Our target is a PhnB-like domain-containing protein from Cryobacterium. The site we care about spans several strands and the neighbouring helices and loops, and it mixes a methionine-rich, nonpolar surface with polar and charged groups.

Here is the target: MYITNRQNDPPSGVVKLVGSRQVLCRDEGEIDAYWANLSHVPDSEQCGWCKDRFGISWQIIPENMADLTRRPEQIGVMMGQKKIVIEELENA

And here is our starting design, a two-helix minibinder of 65 residues: MDRKELIEYILKLIKKFLKKLVEEIKKEGFDNPKVEKYLGTIQMLLTLLEWKIEREEEEEEEEEE

Backbone model:
């Protein structure tokens, strides 16, 4: 389908074609920006997942998450996070 | 820590949260914020598991570059 080319912000009415709901971010700044634009339902926030105003769930994670989760202690910290905070994983 | 042990640890966590998910649905139904949180945790653990497996393949191929 070729009509759904919209960039965008969490707009009402944007149709997501077969979509990865995973957003890979380079740093905390990108994570913070996407989280601020997408997260609309605080009770749904967990382990990088948030839900937008249309009920669509998004996973906002750093590109290097595999490097940040090499030890059980880091995974334990991650499971307690809502938005992923890279510094907390690095300091775990 | 051994990479195999880390993968097994992640699998154990997935099993734990799947059990929590089933128990929560039985007690409170699926219209419940905890169900979504357990799902989010499980989905993230699956993402990590997939990457750990892929990372293992990459390390074997990158032995010298």
């Amino acid at each position: 389908m070729y009509i759904t080319n919209r960039q965008n912000d969490p707009p009402s009415g944007v149709v997501k074609l077969v979509g990865s709901r995973q957003v890979l971010c380079r740093d905390e700044g990108e994570i913070d920006a996407y989280w601020a634009n997408l997260s609309h339902v605080p009770d749904s926030e967990q382990c990088g997942w948030c839900k937008d105003r249309f009920g669509i769930s998004w996973q906002i994670i750093p590109e290097n998450m595999a490097d940040l989760t090499r030890r059980p202690e880091q995974i334990g910290v991650m499971m307690g996070q809502k938005k992923i905070v890279i510094e907390e994983l690095e300091n775990a | 820590m051994d990479r195999k042990e880390l993968i097994e640890y992640i699998l154990k966590l997935i099993k734990k949260f799947l059990k929590k998910l089933v128990e929560e649905i039985k007690k409170e139904g699926f219209d419940n914020p905890k169900v979504e949180k357990y799902l989010g945790t499980i989905q993230m653990l699956l993402t990590l598991l997939e990457w750990k497996i892929e990372r293992e393949e990459e390390e074997e191929e990158e032995e010298e570059e």

The binder's first helix rests against target Arg70, Pro72, Ile75 and Met79. Its second lays Met44, Leu48 and Trp51 across the surface around target Met65 and Met78, with polar contacts alongside.

Every structure here, and every verdict on binding, is computed rather than measured. Each candidate is made from, and compared with, the best design so far, which we'll call the reference.

## Candidate 1

The Lys37→Ser, Leu48→Ile variant, set against the reference, is predicted to bind about equally well. Serine removes a positive charge near target Lys82 but gives up most of the contact with target Gln46. Isoleucine keeps leucine's target partners, Thr69 and Met78, and adds Met65. Gains and losses may cancel, and we keep neither edit.

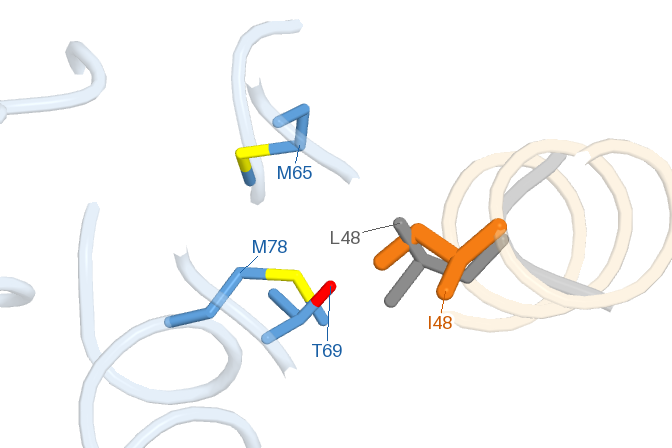
Leu48→Ile, with the old side chain gray, the new one orange, and target Met65, Thr69 and Met78 blue. Here and below, any dashes link polar atoms that lie close in one sampled model; the discussion ignores those that don't recur across predictions.

## Candidate 2

Given Ile10→Met and Arg55→Trp, the model expects essentially unaltered binding. Methionine sits against target Ile75 just as isoleucine does. Tryptophan removes a like charge near target Arg70, yet its big ring only grazes target Ala66. The reference stands.

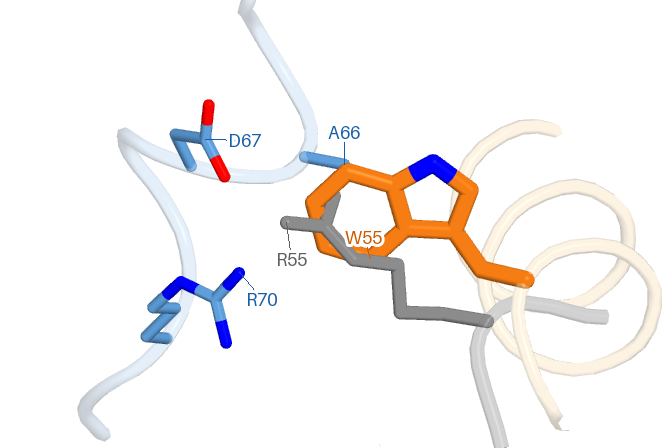
Arg55→Trp with target Ala66, Asp67 and Arg70.

## Candidate 3

A binder with Leu6→Asp, Thr41→Phe and Thr47→Gln is a weaker predicted hit than the reference. Aspartate largely lets go of target Arg70, phenylalanine cannot make threonine's hydrogen bond to target Gln46, and glutamine bonds to target Gln22 instead of Gln59. Any of these could contribute, and all three edits are dropped.

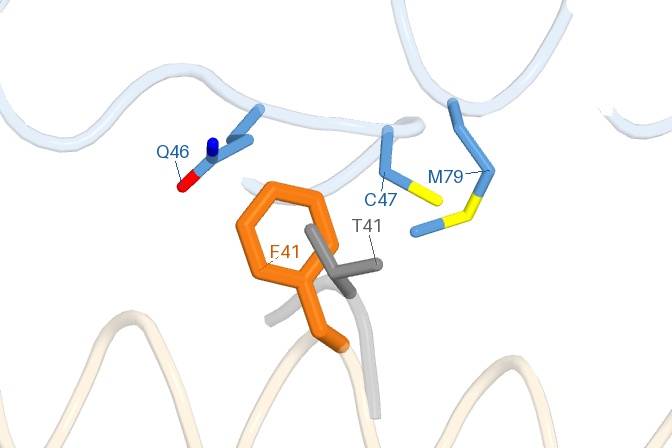
Thr41→Phe with target Gln46, Cys47 and Met79.

## Candidate 4

The calculation places Leu48→Phe below the reference. The ring keeps target Thr69 and Met78 and reaches Met65, but binder Thr47 loses its hydrogen bond to target Gln59, and binder Trp51 leaves target Leu24. The extra bulk probably displaces its neighbours, so leucine stays.

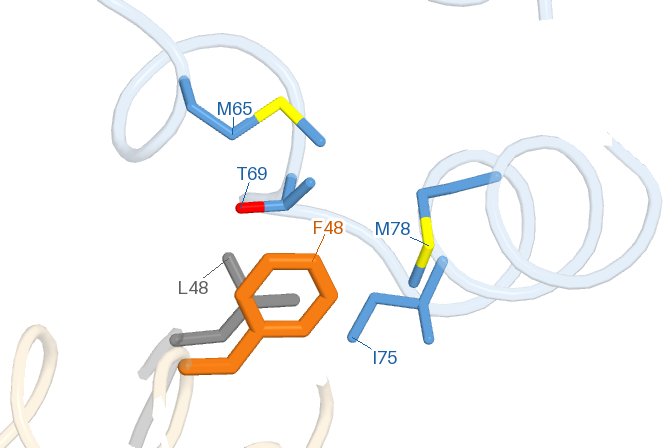
Leu48→Phe with target Met65, Thr69, Ile75 and Met78.

## Candidate 5

The Tyr9→Lys, Met44→Gln, Leu48→Gln variant is modelled as a weaker binder than the reference. Both glutamines find hydrogen bonds, to the target's Cys47 backbone and Thr69 respectively. But binder position 44 loses target Met65, and position 9 loses target Ile75. Perhaps the new bonds cannot repay the cost of burying polar groups. We keep none of this.

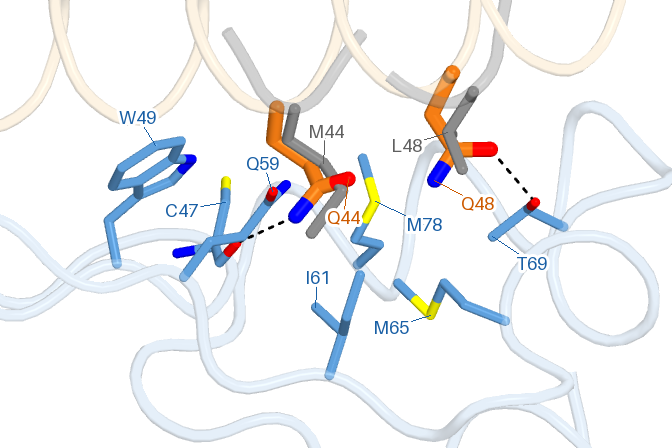
Met44→Gln and Leu48→Gln among target residues including Cys47, Met65, Thr69 and Met78.

## Candidate 6

Given Tyr9→Val, Lys37→Met and Leu48→Ser, the model expects greatly diminished binding. It cannot place the binder reliably, so we have no new contacts to read. Shrinking two side chains that cover target Pro72, Ile75, Thr69 and Met78 is a plausible cause. The edits are discarded.

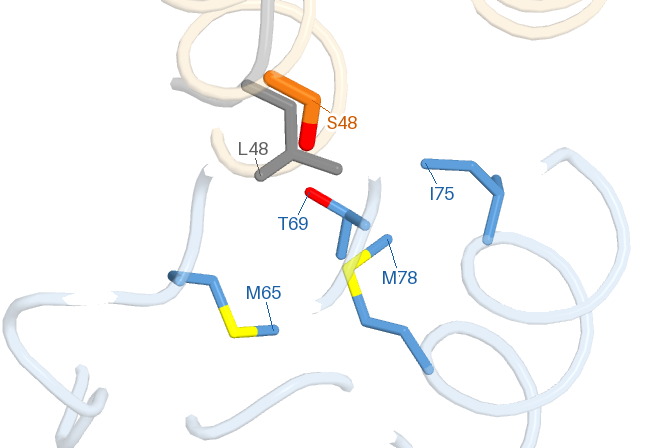
Leu48→Ser with target Met65, Thr69, Ile75 and Met78.

## Candidate 7

With Pro33→Glu, we have a predicted hit comparable to the reference. Proline only brushes target Asp43, and glutamate puts a like charge beside it at no apparent cost. The reference is unchanged.

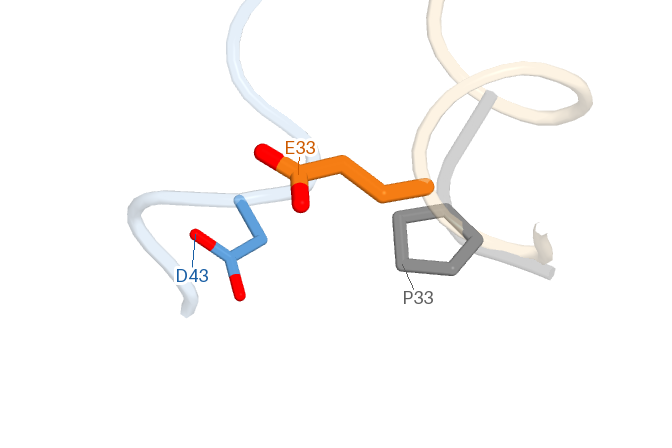
Pro33→Glu with target Asp43.

## Candidate 8

Modelling puts Pro33→Arg about level with the reference. Arginine makes fuller contact with target Asp43 than proline does, yet neither charge matters much here, possibly because water screens this spot. Proline stays.

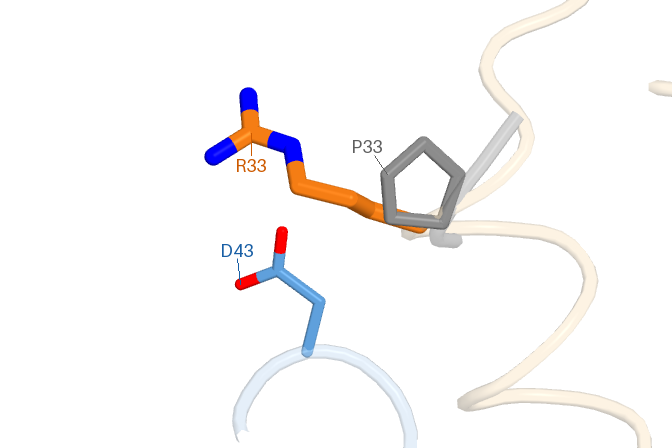
Pro33→Arg with target Asp43.

## Candidate 9

The Met1→Ala, Leu6→Pro, Leu45→Ala variant, set against the reference, is a far weaker predicted binder. Binder position 1 loses target Pro72, position 6 nearly loses target Arg70, and position 45 sheds light contacts with target Ile75 and Met78. Binder Thr47's bond to target Gln59 also goes. Proline may disrupt the first helix, though we can't separate the three edits, and none is kept.

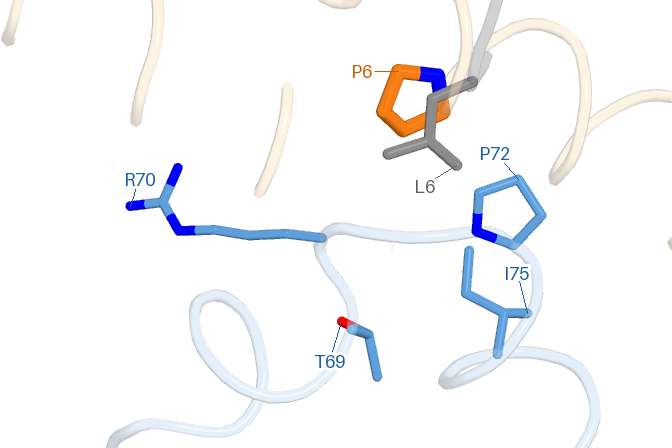
Leu6→Pro with target Thr69, Arg70, Pro72 and Ile75.

## Candidate 10

Given Lys37→Arg, the model expects improved binding. Lysine lies against target Gln46, close to the like charge of target Lys82. Arginine keeps the first contact, avoids the second, and hydrogen-bonds to the backbone of target Asp43, a residue that binder Pro33 now settles against. The charge is the same, so reach and bonding geometry are the likely advantages. This becomes our reference.

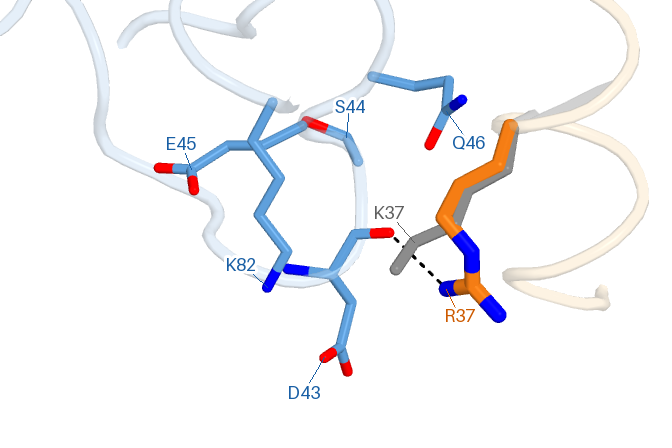
Lys37→Arg with target Asp43, Ser44, Glu45, Gln46 and Lys82.

## Candidate 11

A binder with Ile25→Val is computed to be comparable to the reference. Neither side chain has a lasting contact with the target, which may be why one carbon fewer goes unnoticed. We keep isoleucine.

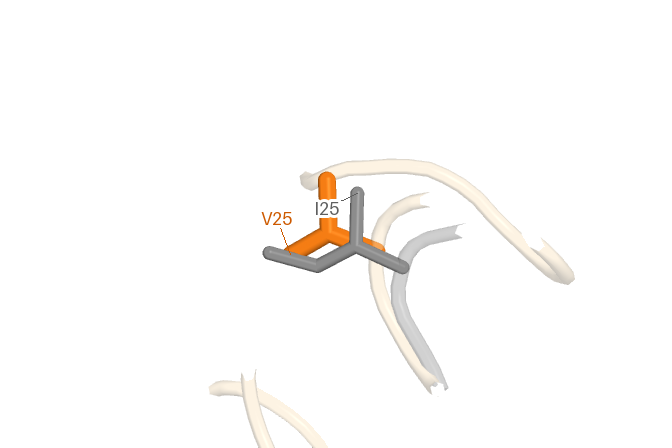
Ile25→Val, with no target residue near enough to draw.

## Candidate 12

The prediction places Lys52→Ser roughly level with the reference. Lysine hydrogen-bonds to the backbone of target Ala66 and Thr69, and serine loses both bonds. Such bonds from a flexible side chain may be worth little when water competes for them. Lysine stays.

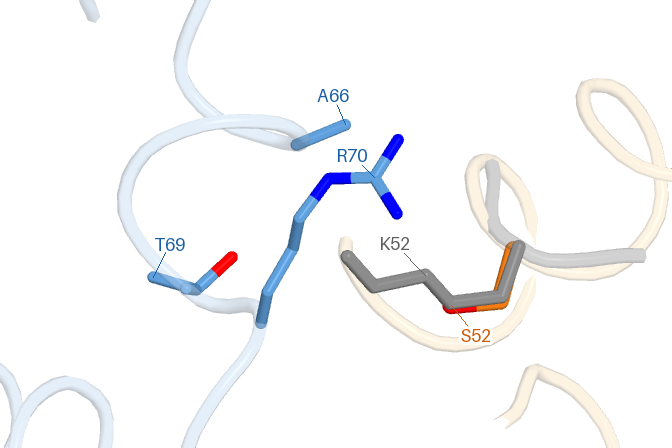
Lys52→Ser with target Ala66, Thr69 and Arg70.

## Candidate 13

The Gln43→Gly, Leu48→Ile variant is predicted to bind more strongly than the reference. Glycine gives up most of glutamine's contact with target Trp49. Isoleucine adds target Met65 to Thr69 and Met78, and binder Met44 now reaches target Ile84. The helix may be seating more snugly. Isoleucine brings no net gain in candidate 1, but neither edit is tested alone, so we credit the pair and carry both forward.

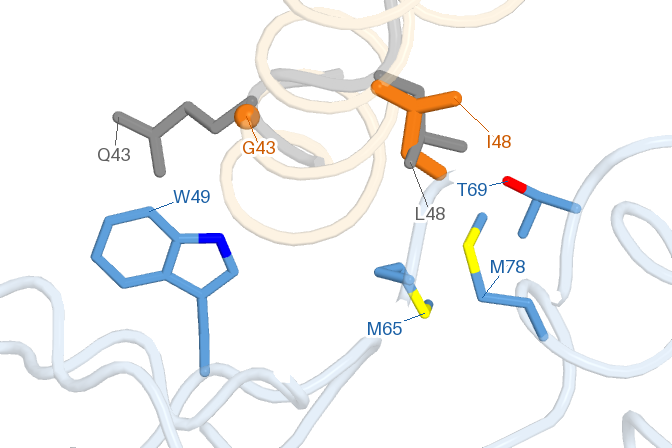
Leu48→Ile and Gln43→Gly with target Trp49, Met65, Thr69 and Met78.

## Candidate 14

Given Met44→Lys, the model expects sharply diminished binding. Methionine nestles among target Cys47, Gln59, Ile61, Met65, Met78 and Ile84, whereas with lysine no trustworthy complex emerges. Burying a charge in this largely nonpolar pocket is probably too costly. Methionine stays.

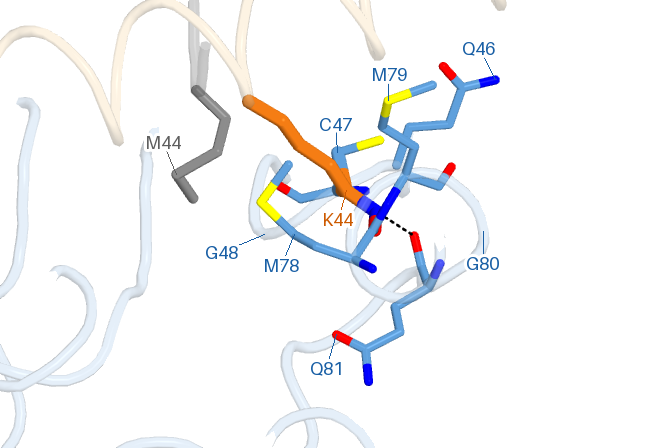
Met44→Lys among target residues including Gln46, Cys47, Met78 and Met79.

## Candidate 15

A binder with Phe17→Val, Gly40→Asn and Trp51→Tyr is a stronger predicted hit than the reference. Asparagine keeps glycine's backbone hydrogen bond to target Trp49, adds a bond to the backbone of target Ser44, and leans on target Gln46 and Trp49. Valine mostly withdraws from target Met79, while tyrosine holds target Ile61, Met65 and Ala66 but loses Leu24.

Other contacts slip too, including binder Thr41's bond to target Gln46. Asparagine is a tempting explanation, but nothing isolates it. All three edits enter the reference.

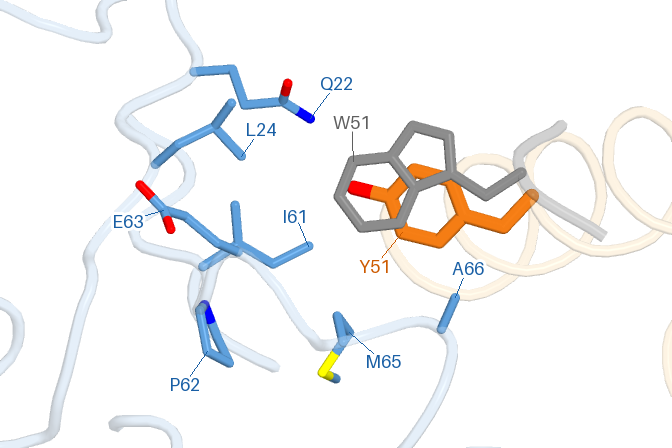
Trp51→Tyr among target residues including Leu24, Ile61, Met65 and Ala66.

## Candidate 16

The calculation places Glu57→Arg above the reference. Neither residue makes steady contact with the target. Binder Tyr51 loses target Met65, and binder Arg55 loses both a salt bridge to target Asp67 and an unfavourable approach to target Arg70. These contacts don't explain the gain. We keep the edit.

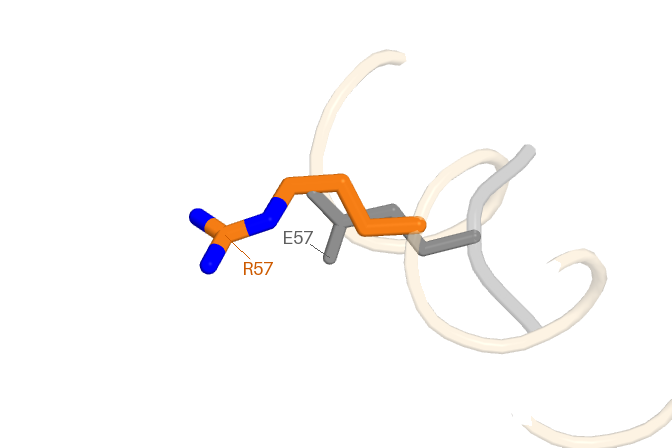
Glu57→Arg, with no target residue near enough to draw.

## What the target asks for

That last candidate is our best overall: MDRKELIEYILKLIKKVLKKLVEEIKKEGFDNPKVERYLNTIGMLLTILEYKIEREREEEEEEEE

It carries Phe17→Val, Lys37→Arg, Gly40→Asn, Gln43→Gly, Leu48→Ile, Trp51→Tyr and Glu57→Arg. Its predicted binding is far better than the starting design's, and its interface is modelled with confidence.

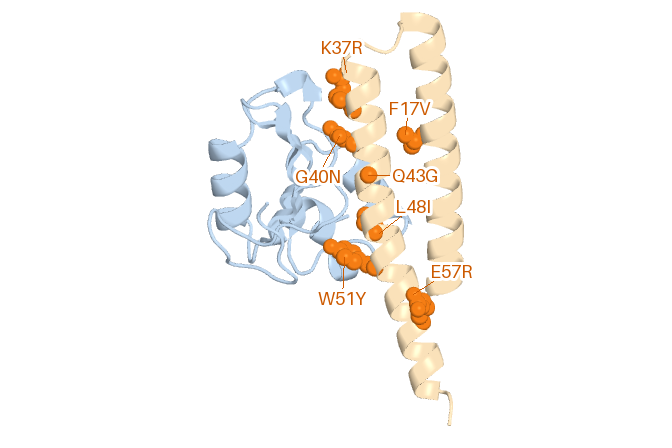
The final complex, with the target pale blue, the binder pale orange and the changed side chains as orange spheres.

So what do the predictions favor? At the centre, they favor methionine at binder position 44, in the pocket around target Met65 and Met78, and a medium-sized aliphatic residue, isoleucine or leucine, at 48. An aromatic ring at binder position 51 covers target Ile61 and Ala66, and tyrosine appears to be enough.

Around that core, the preferred design uses binder Arg37 and Asn40 to bond to the target backbone at Asp43 and Ser44, and has glycine at its own position 43. It keeps binder Thr41 and Thr47 bonded to target Gln46 and Gln59, and binder Glu36, never varied, paired with target Lys51. Largely nonpolar side chains at binder positions 1, 6, 9, 10 and 13 cover the target from Arg70 to Met79. Binder positions 25, 33 and 52 seem indifferent to the edits we've seen.

The predictions argue most directly against lysine at binder position 44 and phenylalanine at 48. On the less certain evidence of combined edits, they also discourage polar residues at those two positions, proline in the first helix, and replacing the two threonines.